# Mutating a minibinder against a Caldilineaceae ASCH domain protein

The target is an ASCH domain-containing protein from Caldilineaceae.

Target sequence: MRIVNRRTVIAKHGHADEAVKLLKGGEIVSRVYRSHYGTFDAVALEVEFESVEAMERGWAEWGATAEAEQFMKRWVEITEPGGTNEVWILE

Starting binder: DIFEFVLSVLESSEKFRALDDDEDIAEYLSHFFFWFPFSDEEKAEVRKLVRELLRERRRRRRRRRRR

All structures and outcomes here are computer predictions, and none has been checked by experiment.

## Binder helices 1 and 3

The first mutation is V9Y in binder helix 1, where the valine rests against target E69, M72 and K73. The mutant should bind less avidly than the starting sequence, which remains the working design. The tyrosine keeps only K73, binder F5 leaves target A68 and M72, and binder S8 loses its hydrogen bond to E69. The ring is probably too bulky for the helix to lie as before.

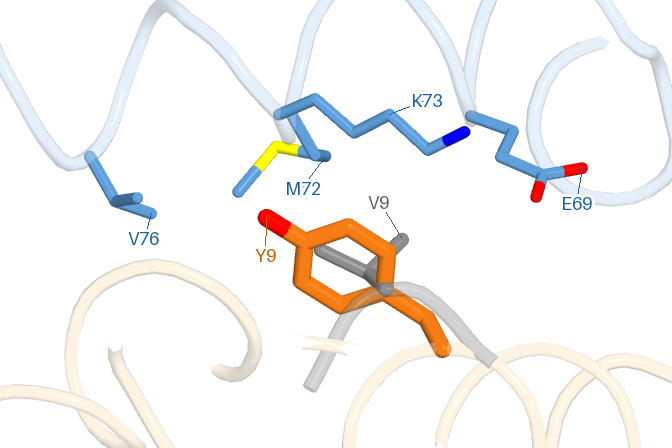
Binder mutation V9Y beside target E69, M72, K73 and V76, with the old side chain gray, the new one orange and target residues blue. Dashes in these pictures mark polar contacts in a single prediction; the text counts only contacts that most of the models share.

F34Y adds a hydroxyl in helix 3. Binder F34 lies against target R7, V9 and G82 through T84, and makes a backbone hydrogen bond to R7. The mutation is expected to weaken binding and is dropped. The tyrosine keeps those contacts and adds hydrogen bonds to the backbone of target T8 and T84, so the contacts hardly explain the result. Possibly the new bonds do not repay the cost of stripping water from the hydroxyl.

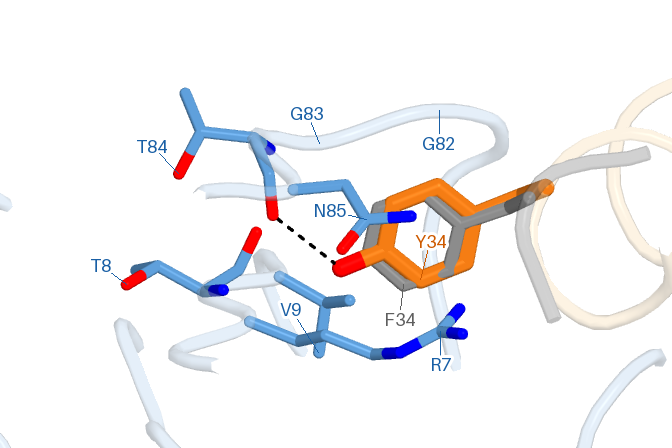
F34Y with target R7 through V9 and G82 through N85.

Binder E27, also in helix 3, leans on target P81. Once E27A is made, the predicted interaction is preserved, and the working design keeps its glutamate. Alanine still reaches P81, which suggests that the carboxylate contributes little.

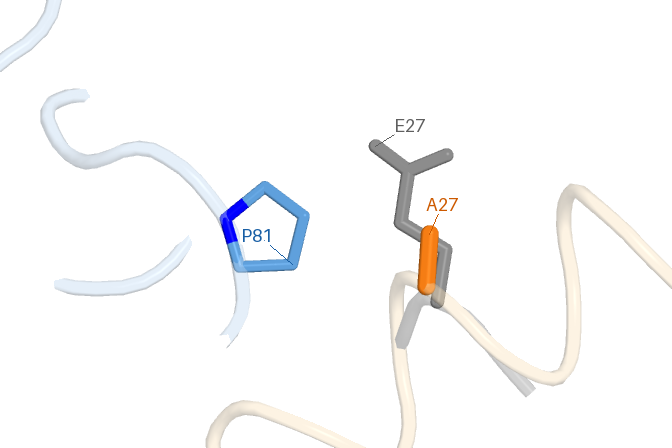
E27A beside target P81.

## Around target K12, V76 and E77

K15T changes a lysine in binder helix 2 that touches target V76 and sits close to the like charge of target K12. Next to the working design, this mutant is predicted to bind better, and it takes over. The threonine hydrogen bonds to target K12 and E77, with a backbone bond to E77 as well. Elsewhere, binder S8 gains a bond to target K73, and binder S30 to the G82 backbone. A small, neutral hydroxyl likely suits a spot flanked by opposite charges.

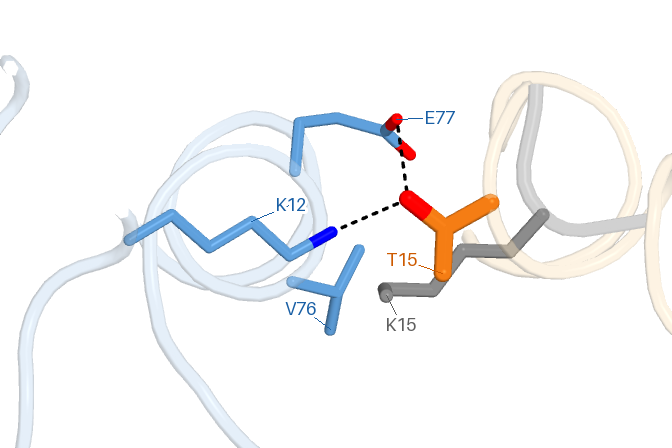
K15T with target K12, V76 and E77, the old binder laid onto the new pose.

The next mutant combines S12E, Y28F and D40A. Binder S12 only grazes target K73 and E77, Y28 rests on target V76, and D40 has no lasting contact. Against the working design, the trio is predicted to make a better binder, and all three are carried forward. Binder E12 forms a salt bridge with target K73, F28 stays on V76, and A40 remains out of contact. The new charge pair and a less polar ring beside valine are both plausible contributors, but neither is isolated.

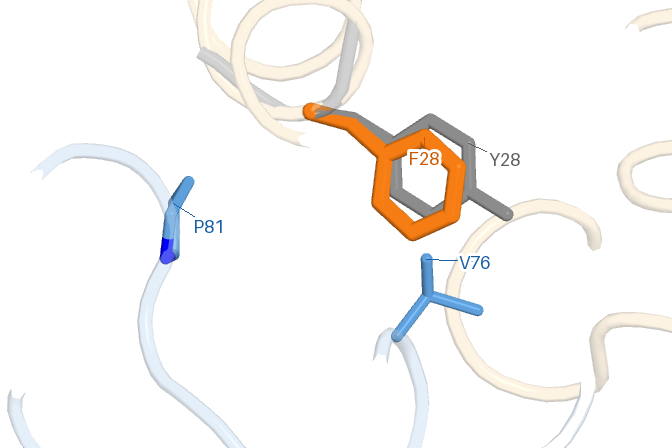
Y28F beside target V76 and P81.

## The aromatic residues of helix 3

H31W enlarges a binder histidine that lies against target V76, T79 and P81. With this mutation, the binder likely ranks far below the working design, so histidine stays. The tryptophan touches V76, E80 and P81 and hydrogen bonds to T79, but binder F28 comes off V76 and binder T15 loses its bond to target K12. The larger ring seems to make room at its neighbors' expense.

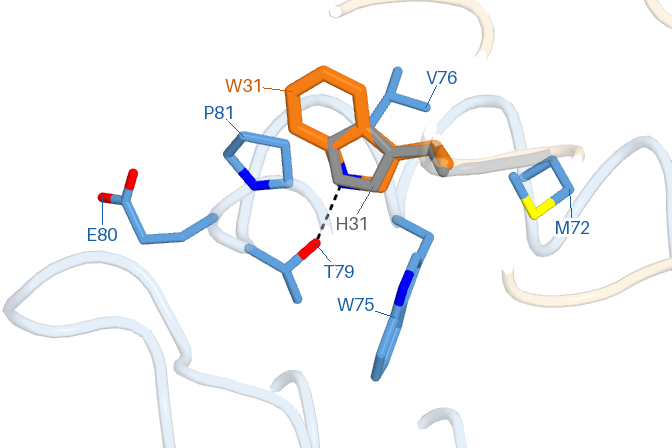
H31W with target M72, W75, V76 and T79 through P81.

T15D, F32H and F34I come together. Binder T15 bonds to target K12 and E77, F32 touches target M72, and F34 spans target R7, V9 and G82 through N85. The mutant should bind far less avidly than the working design and is discarded. It has no reliable predicted placement, so there are no new contacts to read. An acid near E77, a polar ring beside M72 and a beta-branched residue at 34 could each be responsible.

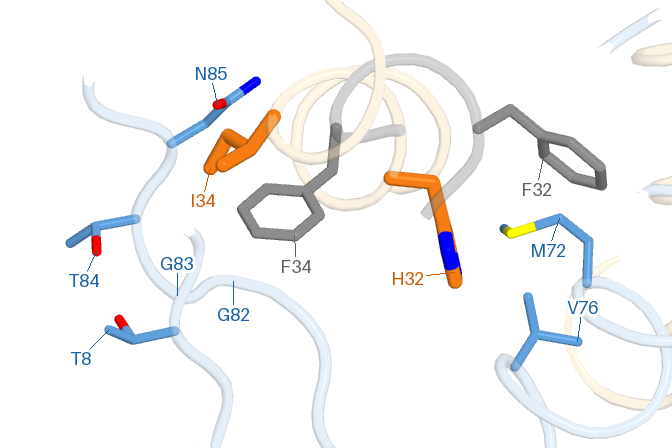
F34I and F32H with target T8, M72, V76 and G82 through N85.

F34L, on its own, replaces the binder ring spanning target R7, V9 and G82 through N85. It is expected to leave binding as is, and is not adopted. Leucine covers only T84 and N85, but retains the backbone bond to R7 and adds one to N85. Given the tyrosine result, this site appears to favor a nonpolar side chain without requiring a ring.

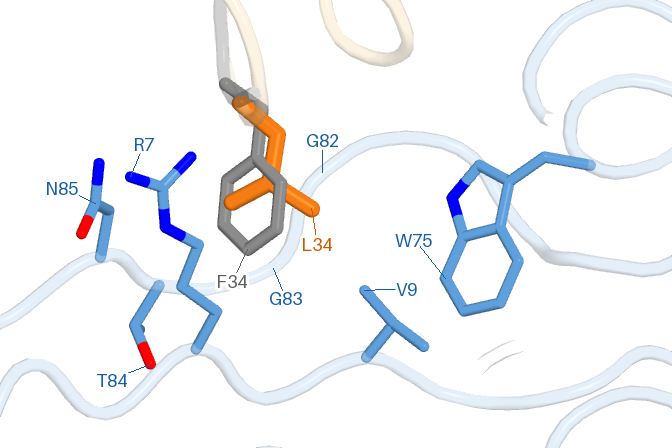
F34L with target R7, V9, W75 and G82 through N85.

## Helices 1 and 2 and the loop after helix 3

Next are F5I, T15K and F36M. Binder F5 contacts target A68, E69 and M72, T15 bonds to target K12 and E77, and F36 sits against target W62, G63, A68 and M72. Once all three are made, the modelled interaction is about as strong as before, and the working design stands. I5 touches target A64 and E69, while M36 keeps only G63. K15 bonds to the backbone of target V76 and T79 and retains a backbone bond to E77, which may offset the reduced nonpolar contact.

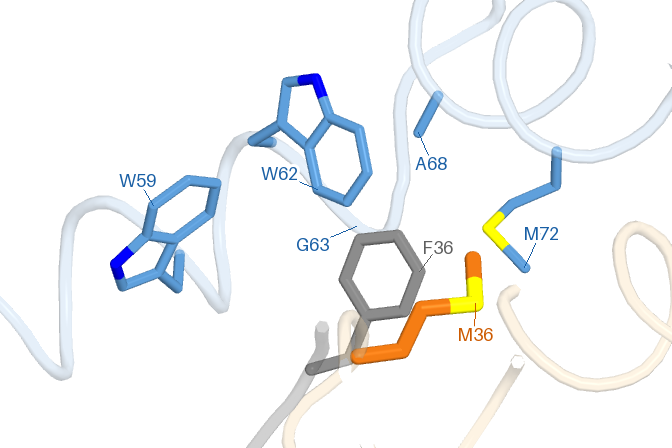
F36M with target W59, W62, G63, A68 and M72.

T15K is then made alone, replacing the threonine bonded to target K12 and E77. Next to the working design, this mutant is predicted to bind far worse, and it is dropped. The lysine sits near target K12 without those bonds, while binder S8 loses its bond to K73 and binder F28 leaves V76. Charge repulsion is a likely cause. The previous mutant suggests that lysine can be tolerated when it finds backbone partners, so its effect seems to depend on the surrounding residues.

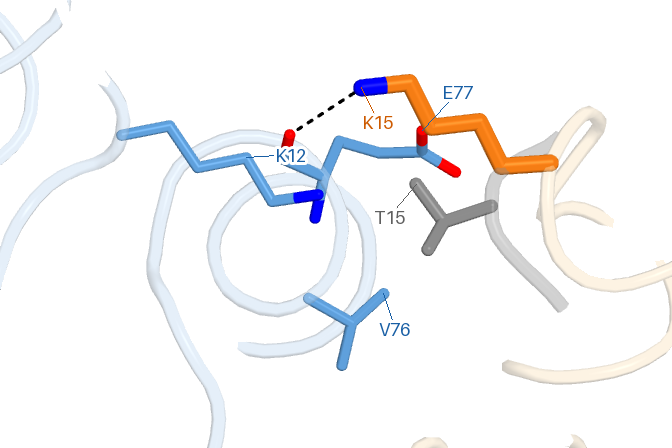
T15K beside target K12, V76 and E77.

I2V and F36L shrink two binder residues: I2 brushes target G63, and F36 meets target W62, G63, A68 and M72. Against the working design, the pair is predicted to leave binding essentially unchanged, and neither is kept. V2 has no persistent contact and L36 touches only W62, which binder W35 now reaches too. As with methionine, a smaller nonpolar residue at 36 appears adequate.

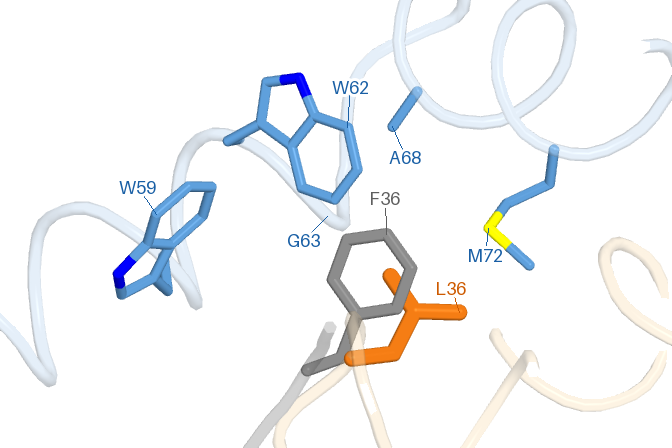
F36L with target W59, W62, G63, A68 and M72.

F5M is paired with S30Q. Binder F5 lies on target A68, E69 and M72, and S30 hydrogen bonds to the target G82 backbone. With both, the binder likely ranks above the working design, and this mutant replaces it. M5 keeps E69 and M72, while Q30 gives up the bond and only skims P81 and G82. Binder I2 now settles on target G63, and binder S8 against E69. Flexible methionine may let helix 1 seat more closely, though the credit cannot be divided between the mutations.

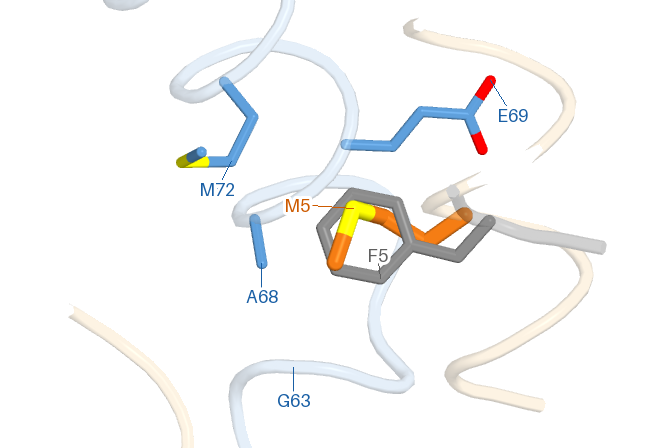
F5M with target G63, A68, E69 and M72.

E12V and E27M replace two binder glutamates, the first salt-bridged to target K73 and the second resting on target P81. The mutant should bind about as well as the working design, which is retained. V12 still touches K73, and M27 still touches P81. The salt bridge therefore looks dispensable here, perhaps because contact with the lysine's hydrocarbon stem is enough.

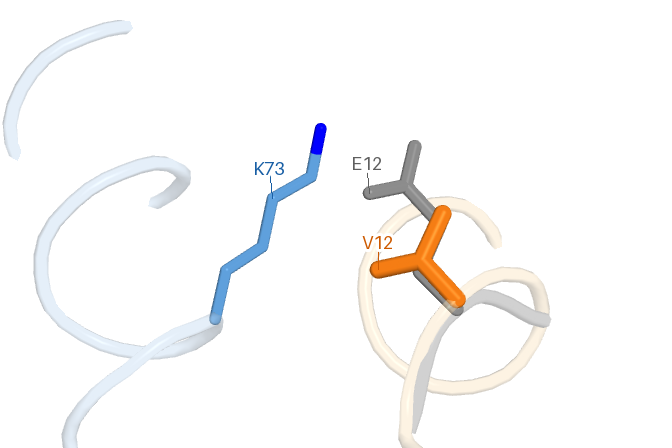
E12V beside target K73.

V9S, F28L and F32M alter a nonpolar cluster. Binder V9 touches target M72, K73 and V76, with F28 on V76 and F32 on M72. The combination is expected to weaken binding greatly and is discarded. S9 meets only target E69, and L28 and M32 scarcely reach their partners. Binder M5 leaves E69 and M72, and binder S8 loses its bond to E69. Poorer coverage of M72 and V76 is the likely problem, though no single mutation can be blamed.

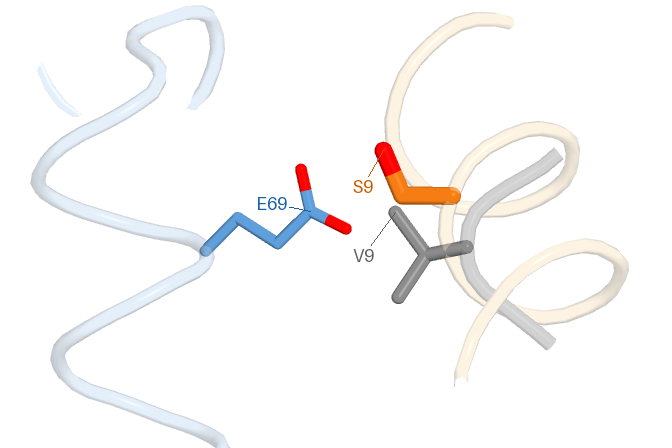
V9S beside target E69, the old binder laid onto the new pose.

## The interface rim and outlying positions

Binder E23, in helix 3, makes no sustained contact with the target. Once E23A is made, predicted binding is maintained, and the working design stays as it is. The alanine also has no regular partner, which probably explains the indifference.

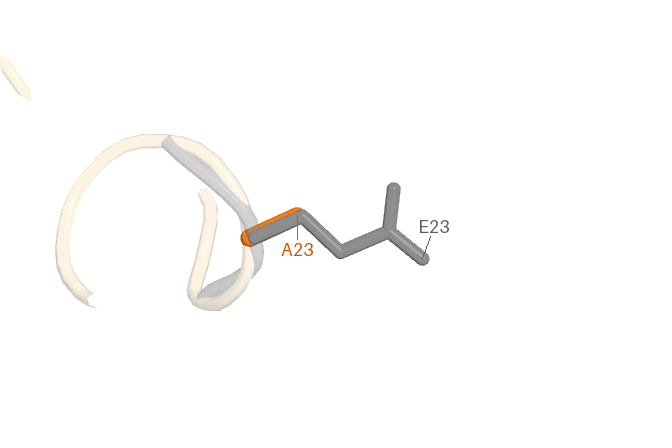
E23A, with no target residue near enough to draw.

S13I comes with E27H. Binder S13, in the loop after helix 1, hydrogen bonds to target E77, and E27 touches target P81. Next to the working design, the mutant is predicted to bind worse, and it is set aside. I13 contacts target V76 and E77 without the hydrogen bond, and H27 stays on P81. Binder S8 also loses its bond to K73, and binder V9 leaves target V76. Since position 27 tolerates alanine and methionine, S13I is the likelier cause, though histidine is not tested alone.

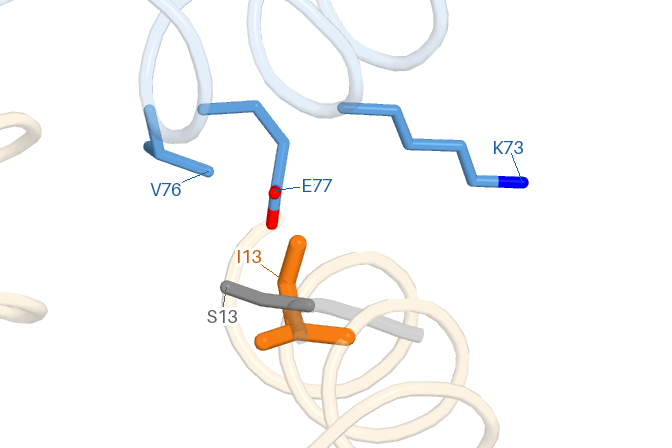
S13I with target K73, V76 and E77.

S8D, V9Y and P37F are made together. Binder S8 bonds to target E69 and K73, binder V9 touches target M72, K73 and V76, and P37 rests on target E56, W59 and A60. Against the working design, the result is predicted to be a much poorer binder, and it is dropped. D8 has no stable contact, Y9 meets only E69, and F37 shifts to target M55, W59 and N85. Binder I2 and M5 also lose their earlier partners. V9Y is unfavorable alone in the starting design, and an aspartate near E69 may add repulsion.

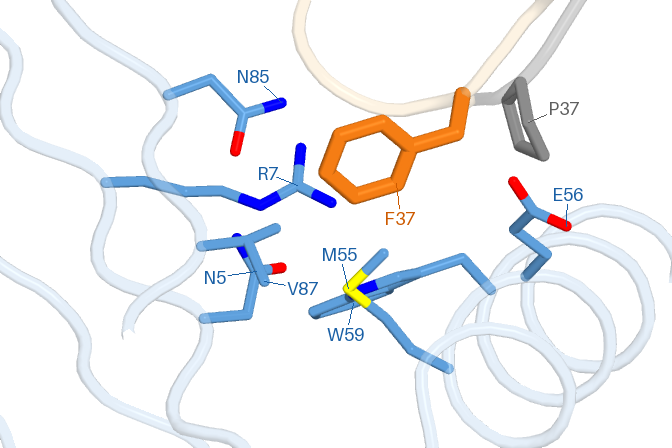
P37F with target N5, R7, M55, E56, W59, N85 and V87.

E52R and R62G change binder helix 4 residues that have no consistent target contact. With both, the binder likely ranks alongside the working design, so neither is adopted. The replacements also stay clear of the target, which probably accounts for the lack of effect.

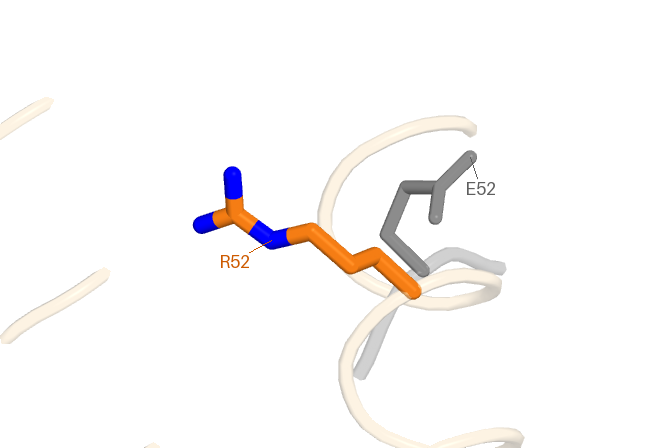
E52R, with no target residue near enough to draw.

## What this target wants from a binder

The best design overall carries F5M, S12E, K15T, Y28F, S30Q and D40A. It is predicted to bind far better than the starting design, with a confidently modelled interface.

Final binder: DIFEMVLSVLEESETFRALDDDEDIAEFLQHFFFWFPFSAEEKAEVRKLVRELLRERRRRRRRRRRR

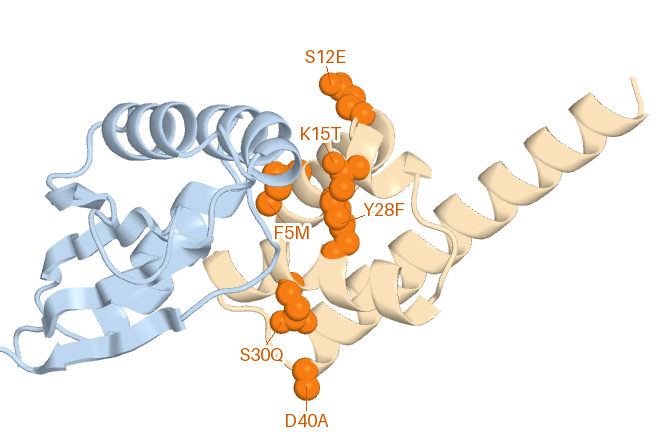
The final complex, with the target pale blue, the binder pale orange and side chains that differ from the start as orange spheres.

The predictions favor a nonpolar core with small polar residues at its edge. Binder W35 reaches target R7, L23, L45, W59, F71, M72 and W75. It looks like the anchor, although it is never mutated. Binder M5, V9, F28 and F32 cover target M72 and V76, and the models favor keeping that cluster nonpolar, with a compact residue at 9. Position 31 prefers histidine to tryptophan. Position 34 accepts phenylalanine or leucine, both of which keep the backbone bond to target R7, and position 36 tolerates smaller nonpolar residues in the combinations tried.

At the edge, the predictions favor hydroxyls: binder S8 facing target E69 and K73, S13 facing E77, and T15 between target K12 and E77. Only the threonine is supported by single mutations. Binder positions 12 and 27 look permissive, and 23, 52 and 62 seem to matter little.

The modelled results argue against tyrosine at binder positions 9 and 34, tryptophan at 31, lysine at 15 without other partners, and thinning the cover over target M72 and V76. An added hydrogen bond does not ensure better predicted binding, especially when neighboring residues lose their own contacts.